Substitutions in a minibinder against a Suppressor of fused-like protein

The binder covered a helical stretch and the neighboring loops of a Suppressor of fused-like domain-containing protein from Catonella morbi. Along the helical stretch, positively charged arginine and lysine side chains stood among aromatic and other nonpolar ones, while the loops added valine, leucine and isoleucine.

The target sequence: MKAGIMIKIEKHERYSTMVEKFEGMKFVINLPLDWKLDETSLKSSEWNWPVKLLEEIQEFIKLGKITAEEGGIFEKEGGETLSYDTKLTGFILFKPVLQGSDKDSLQLIPLYKEEISFARRLGWRRLRNMFKYLTPEELNLISTDRYNIITDIDGRRNSF

The starting minibinder, 71 residues long: MKFTPEEKRRVAQILASWYIYLEENGTADDLEALDVFFYLVRKIVLPGNETAEALGGDEEDEELYRRWLRR

Co-folded model of the target and the binder:
């Protein structure tokens, strides 16, 4: 219905890319191949939250909740998470790695509260530099349990 | 010399801890020195990791390092 919201899904050998074009820019989210996108699964917040981020980013920009440039940060209000099954609370816009050097493309990278705080206190470029120590899959593909570069002390998970 | 993903992550975690500590207890010069150290560690730890290098930021970090060399 809205003319400015069209999400395209591009399949690649090892991942899928959701792309939204808006005012000469492309917003990108990369999904592992096993991320569920069927109609039934998308009724659950477990699977629909990445699609919702893309559906909502135009409004976030219009309302000033995020700046549409590399380093722009969005954070859910009141400490809410992006879905019930993750502790991720927002996202940052980075230049995409997997799609090459398209100058008008920005990739949404979900963040934890601690990573957002780090980027706001010490600069998003320092966070970006920390992320060079993630694996390519961890950096680029949506996950509910990505390594938290700030707080994960005992390998890939919070302590149990 | 090759580092495991776990070793690389531990380096990042240590650097994050030092950034947080120095933001509260150090000077701007201390944070800048840590940036230079991080840049040098990245060049040693990540050579040939084309995905990580494609993230950008190297020109700004290299200019910082060259400025430090001229001091």
């Amino acid at each position: 219905m809205k003319a400015g919201i069209m999400i395209k899904i591009e399949k690649h050998e090892r991942y899928s890319t959701m792309v939204e074009k808006f005012e000469g820019m492309k917003f990108v989210i990369n999904l592992p191949l096993d991320w569920k996108l069927d109609e039934t699964s998308l009724k659950s917040s477990e699977w629909n939250w990445p699609v919702k981020l893309l559906e909502e980013i135009q409004e976030f920009i219009k309302l000033g909740k995020i700046t549409a440039e590399e380093g722009g940060i969005f954070e859910k209000e009141g400490g809410e998470t992006l879905s019930y099954d993750t502790k991720l609370t927002g996202f940052i816009l980075f230049k995409p790695v997997l799609q090459g050097s398209d100058k008008d493309s920005l990739q949404l990278i979900p963040l934890y509260k601690e990573e957002i705080s780090f980027a706001r206190r010490l600069g998003w470029r320092r966070l970006r530099n920390m992320f060079k120590y993630l694996t390519p899959e961890e950096l680029n593909l949506i996950s509910t349990d990505r390594y938290n570069i700030i707080t994960d002390i005992d390998g890939r998970r919070n302590s149990f | 010399m090759k580092f495991t993903p776990e070793e690389k992550r531990r380096v990042a975690q240590i650097l994050a801890s030092w950034y947080i500590y120095l933001e509260e207890n150090g000077t701007a010069d201390d944070l800048e020195a840590l940036d230079v150290f991080f840049y040098l560690v990245r060049k040693i730890v990540l050579p040939g990791n084309e995905t990580a290098e494609a993230l950008g930021g190297d020109e700004e970090d290299e200019e910082l390092y060259r400025r430090w060399l001229r001091r």

All structures and outcomes described here were computed, and none was measured in a laboratory. Each trial made substitutions in the working design, the best binder up to that point, and was compared with it.

Trial 1 changed arginine 9 to leucine in the binder's first helix and glycine 56 to valine in a loop. Arg9 had formed a salt bridge with target Glu138 and rested against target Tyr147, while the Gly56 backbone had hydrogen-bonded to target Lys132. The pair scored far below the working design. The variant could not be placed reliably on the target, and neither substitution could be singled out as the cause.

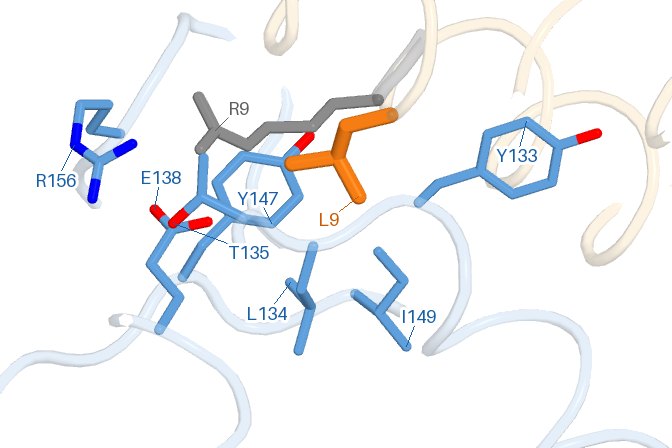
Arginine 9 to leucine near target Glu138 and Tyr147, with the old side chain gray, the new one orange and target residues blue. In every panel, a dashed line is a polar contact in that particular model; only those that persist from model to model count as bonds in the text.

Trial 2 changed alanine 16 to isoleucine in the first helix, where the alanine had grazed target Phe118, Met130 and Ile150. This was expected to reduce affinity greatly. No dependable complex emerged, perhaps because this nonpolar spot had too little room for a branched side chain.

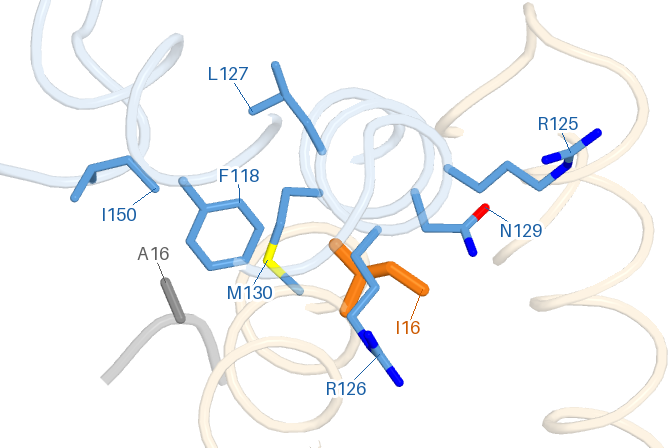
Alanine 16 to isoleucine among target Phe118, Met130 and Ile150.

Trial 3 combined arginine 9 to tyrosine with leucine 55 to tyrosine. Arg9 had paired with target Glu138, and Leu55, in the third helix, had nestled against target Val97, Lys132 and Leu139. The variant scored far below the working design. Its placement was uncertain, and either ring might have been hard to accommodate.

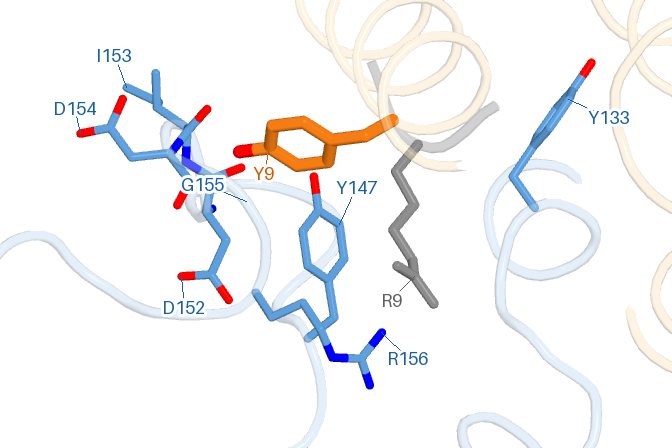
Arginine 9 to tyrosine near target Tyr133, Tyr147 and Asp152.

Trial 4 changed arginine 9 to glutamate, reversing the charge that had faced target Glu138. The substitution was expected to reduce affinity sharply. There was no trustworthy arrangement to inspect, but repulsion between the two glutamates was a plausible cause.

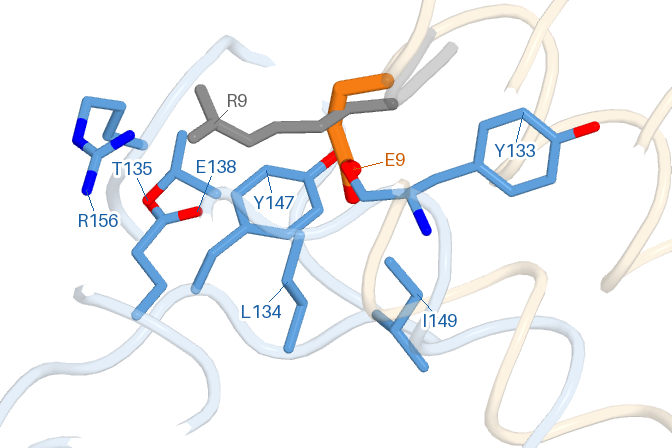
Arginine 9 to glutamate near target Glu138 and Tyr147.

Trial 5 changed arginine 9 to phenylalanine and, in the fourth helix, glutamate 60 to aspartate. The old residues had formed salt bridges with target Glu138 and Arg125, respectively. This design scored far below the working one and had no clear position on the target. The rigid ring, the shorter reach of aspartate or both could have been responsible.

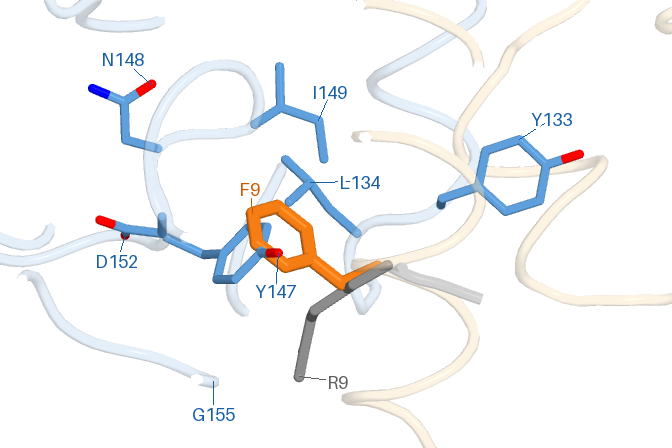
Arginine 9 to phenylalanine near target Leu134, Tyr147 and Ile149.

Trial 6 changed leucine 31 to glutamate in the second helix, where the leucine had just brushed target Arg126. Affinity was expected to be greatly reduced. The complex could not be modelled with confidence. Although an acid near an arginine can be favorable, the leucine's nonpolar bulk may have mattered more.

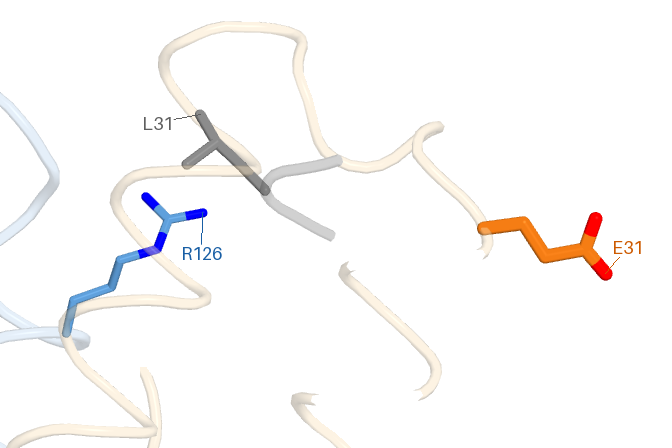
Leucine 31 to glutamate beside target Arg126.

Trial 7, still on the starting sequence, changed leucine 46 to asparagine in a binder loop. The leucine had leaned against target Lys132. The variant scored far above the starting binder and became the working design. Asn46 hydrogen-bonded to the backbone of target Lys132, which a leucine side chain cannot do. Farther away, binder Gln13 gained hydrogen bonds to target Tyr147 and the Thr151 backbone, and binder Arg9 reached target Leu134. Binder Lys8 and Gln13 drew back from target Tyr133 and Ile153, respectively. The new loop bond may have helped the whole binder settle into a better position.

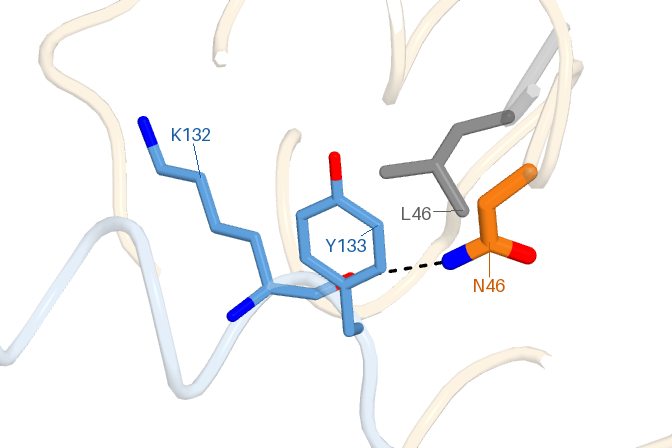
Leucine 46 to asparagine beside target Lys132 and Tyr133.

Trial 8 changed arginine 42 to valine and valine 45 to alanine in the second helix. Arg42 had lain against target Tyr133 and the similarly charged Lys132, with a backbone hydrogen bond to the tyrosine, which Val45 had only skimmed. Together the substitutions were expected to reduce affinity. Val42 still met the tyrosine, but Ala45 made no lasting contact and binder Asn46 lost its hydrogen bond. These losses apparently outweighed both the relief of charge repulsion and new contacts from binder Lys8 and Thr51.

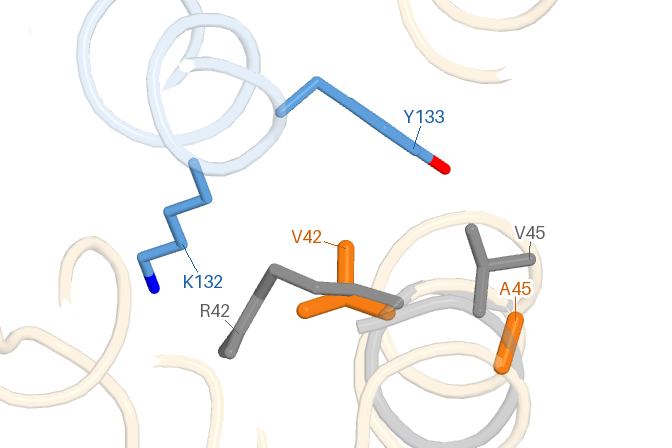
Arginine 42 to valine and valine 45 to alanine beside target Lys132 and Tyr133.

Trial 9 changed valine 11 to isoleucine in the first helix, where the valine had rested on target Tyr133. It scored about level with the working design and was not kept. Ile11 made only glancing contact with the ring, so the extra carbon seemed to add nothing.

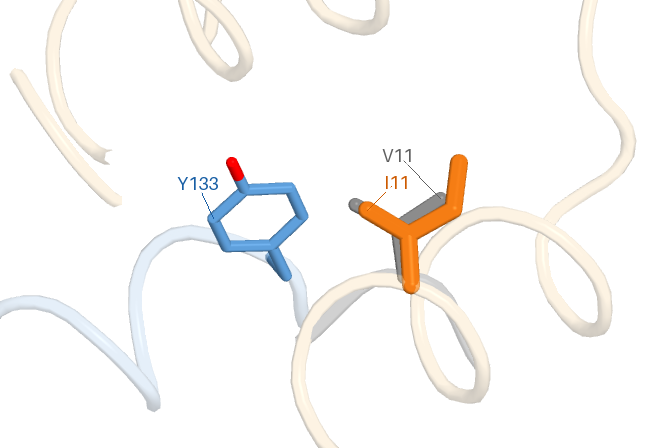
Valine 11 to isoleucine beside target Tyr133.

Trial 10 changed threonine 51 to glutamate in the third helix. The threonine had touched target Lys132 and hydrogen-bonded to the backbone of target Leu134. Predicted affinity hardly moved, and the threonine stayed. Glu51 lay against target Val97 and Pro136 instead, and with contacts also gained and lost elsewhere, the exchange probably balanced out.

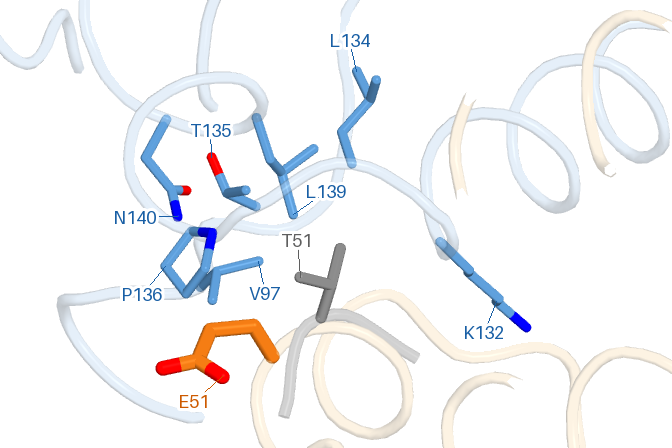
Threonine 51 to glutamate near target Val97, Lys132, Leu134 and Pro136.

Trial 11 changed glutamate 23 to tyrosine in the first helix. The glutamate had formed a salt bridge with target Arg121 and touched target Leu122. The variant scored about the same and was set aside. Tyr23 contacted both residues and also target Phe160, which may have compensated for losing the salt bridges from binder Glu23 and Glu24 to that arginine.

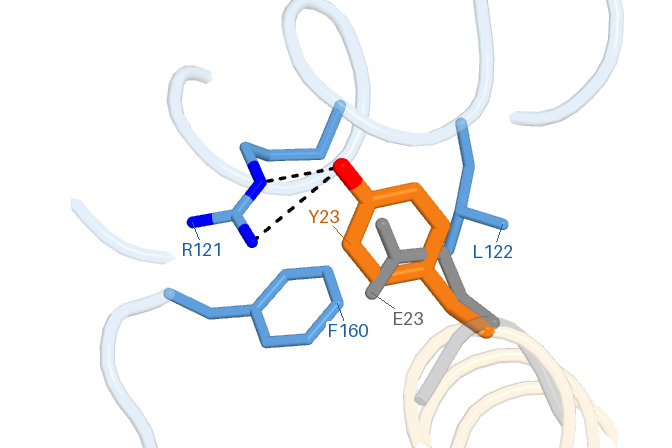
Glutamate 23 to tyrosine near target Arg121, Leu122 and Phe160.

Trial 12 changed phenylalanine 38 to aspartate in the second helix. Phe38 had sat against target Asn129, Met130 and Tyr133, with a backbone hydrogen bond to the last. The substitution was expected to reduce affinity severely. No reliable binding arrangement remained, likely because a small charged group could not replace a ring on this largely nonpolar patch.

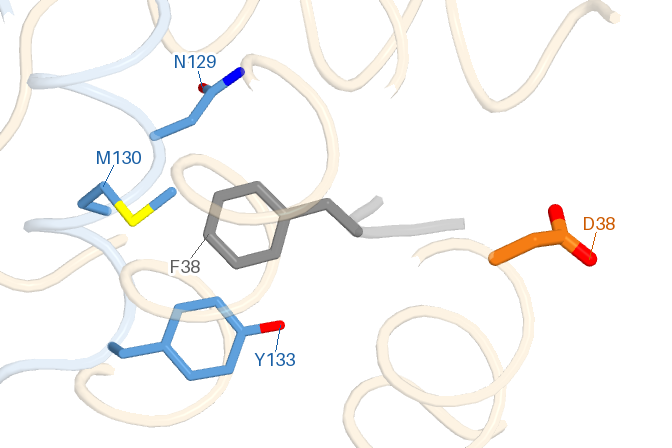
Phenylalanine 38 to aspartate beside target Asn129, Met130 and Tyr133.

Trial 13 changed leucine 31 to asparagine and aspartate 35 to tyrosine, both in the second helix. Leu31 by then touched target Leu122, and Asp35 formed a salt bridge with target Arg126. The result scored far below the working design. Asn31 had no persistent partner, Tyr35 only grazed the arginine, and binder Gln13 and Ala16 lost contacts too. Giving up the nonpolar contact, the charge pair or both could explain the drop.

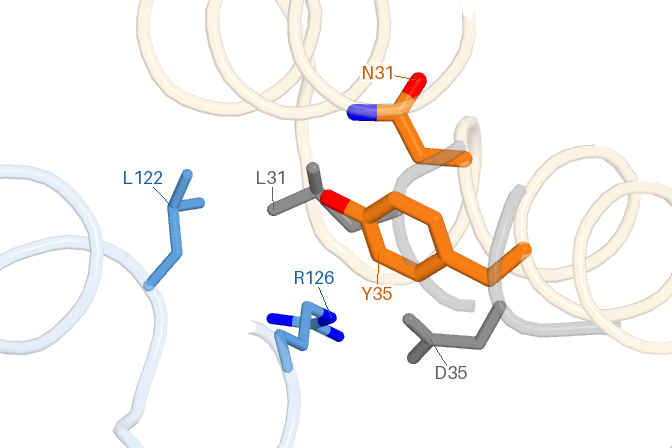
Leucine 31 to asparagine and aspartate 35 to tyrosine near target Leu122 and Arg126.

Trial 14 changed lysine 8 to isoleucine in the first helix and glutamate 50 to glutamine in the third. The old residues had lightly touched target Tyr133 and Pro136, respectively. The pair was expected to reduce affinity greatly. The binder's placement became uncertain, a result those faint contacts did not explain.

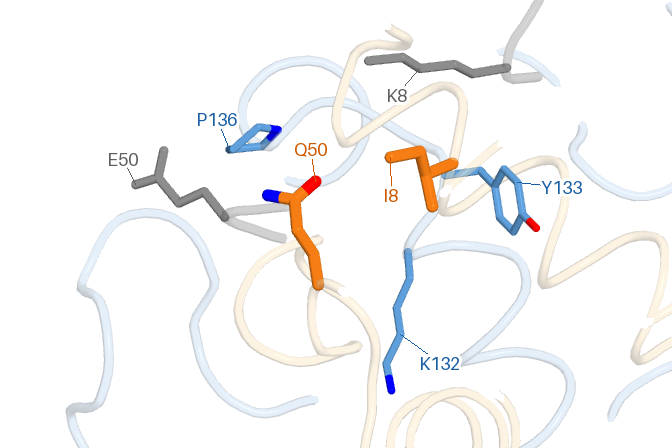
Lysine 8 to isoleucine and glutamate 50 to glutamine near target Tyr133 and Pro136.

Trial 15 changed arginine 9 to isoleucine and leucine 15 to phenylalanine in the first helix. Arg9 had paired with target Glu138 and touched target Leu134 and Tyr147, while Leu15 had brushed target Met130 and Tyr133. This variant scored above the working design and replaced it. Ile9 gave up the salt bridge and fitted against target Leu134, Tyr147 and Ile149, while Phe15 only skimmed target Met130. Binder Gln13 shifted from target Tyr147 and Ile149 to Ile150. A compact nonpolar side chain may have suited position 9, but neither substitution was tried alone. The leucine and aromatic variants there had carried different companion substitutions and lacked Asn46, so they offered no direct comparison.

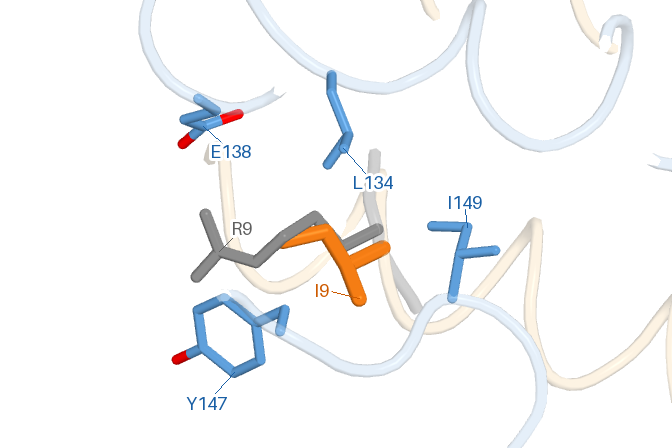
Arginine 9 to isoleucine among target Leu134, Glu138, Tyr147 and Ile149.

Trial 16 changed alanine 12 to glycine in the first helix and leucine 55 to asparagine in the third. Ala12 had met target Tyr133 and Ile149, and Leu55 had been tucked among target Phe94, Val97, Arg128, Lys132 and Leu139. The design scored below the working one. Gly12 kept only faint contacts, Asn55 hydrogen-bonded to the backbone of target Pro96, and binder Arg10 lost its salt bridge with target Asp152. The new bond probably could not repay the lost contacts, and glycine may also have loosened the helix.

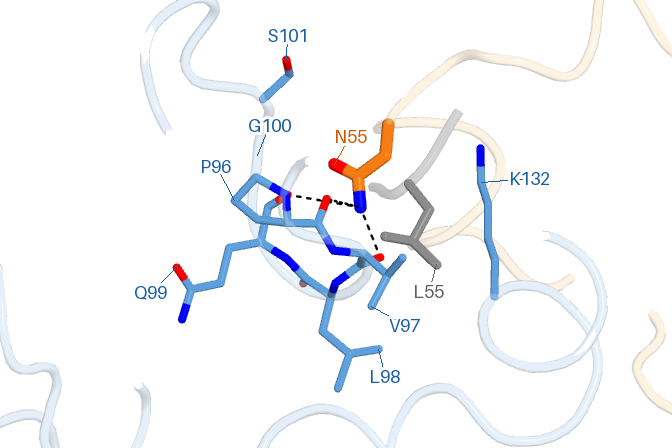
Leucine 55 to asparagine near target Pro96, Val97 and Lys132.

The best design overall came from trial 15 and scored far above the start. It carried leucine 46 to asparagine, arginine 9 to isoleucine and leucine 15 to phenylalanine.

Its sequence: MKFTPEEKIRVAQIFASWYIYLEENGTADDLEALDVFFYLVRKIVNPGNETAEALGGDEEDEELYRRWLRR

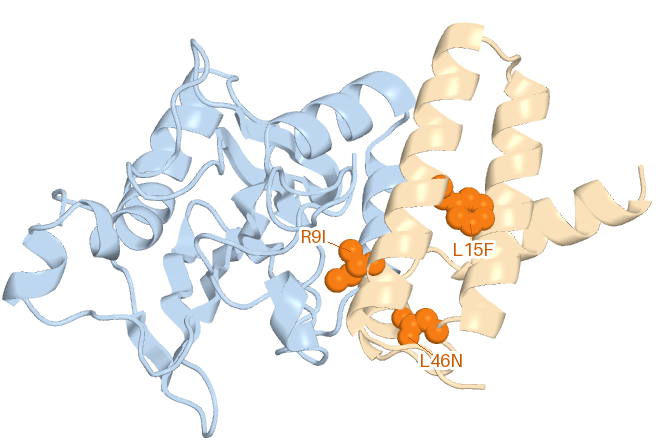
The final complex, with the target pale blue, the binder pale orange and the side chains that differ from the start as orange spheres.

Against this target, the predictions favored nonpolar contacts supported by well-placed polar groups. The best binder set Phe38 against target Met130 and Tyr133, Leu31 against target Leu122, and Leu55 near target Val97 and Leu139, with small alanines at positions 12 and 16. Ile9, facing target Leu134, Tyr147 and Ile149, was favored in combination with Phe15. The clearest single gain came from Asn46, whose amide reached the backbone of target Lys132. Binder acids at 23, 24, 35, 58 and 60 matched the target's positive charges, although position 23 tolerated tyrosine, just as 11 tolerated isoleucine and 51 glutamate.

The predictions disfavored acids at binder positions 9, 31 and 38, and the bulk of isoleucine at 16. Evidence from paired substitutions also argued against trimming Arg42 and Val45, or replacing Lys8, Ala12, Asp35, Glu50 or Leu55, though their individual roles remained unresolved.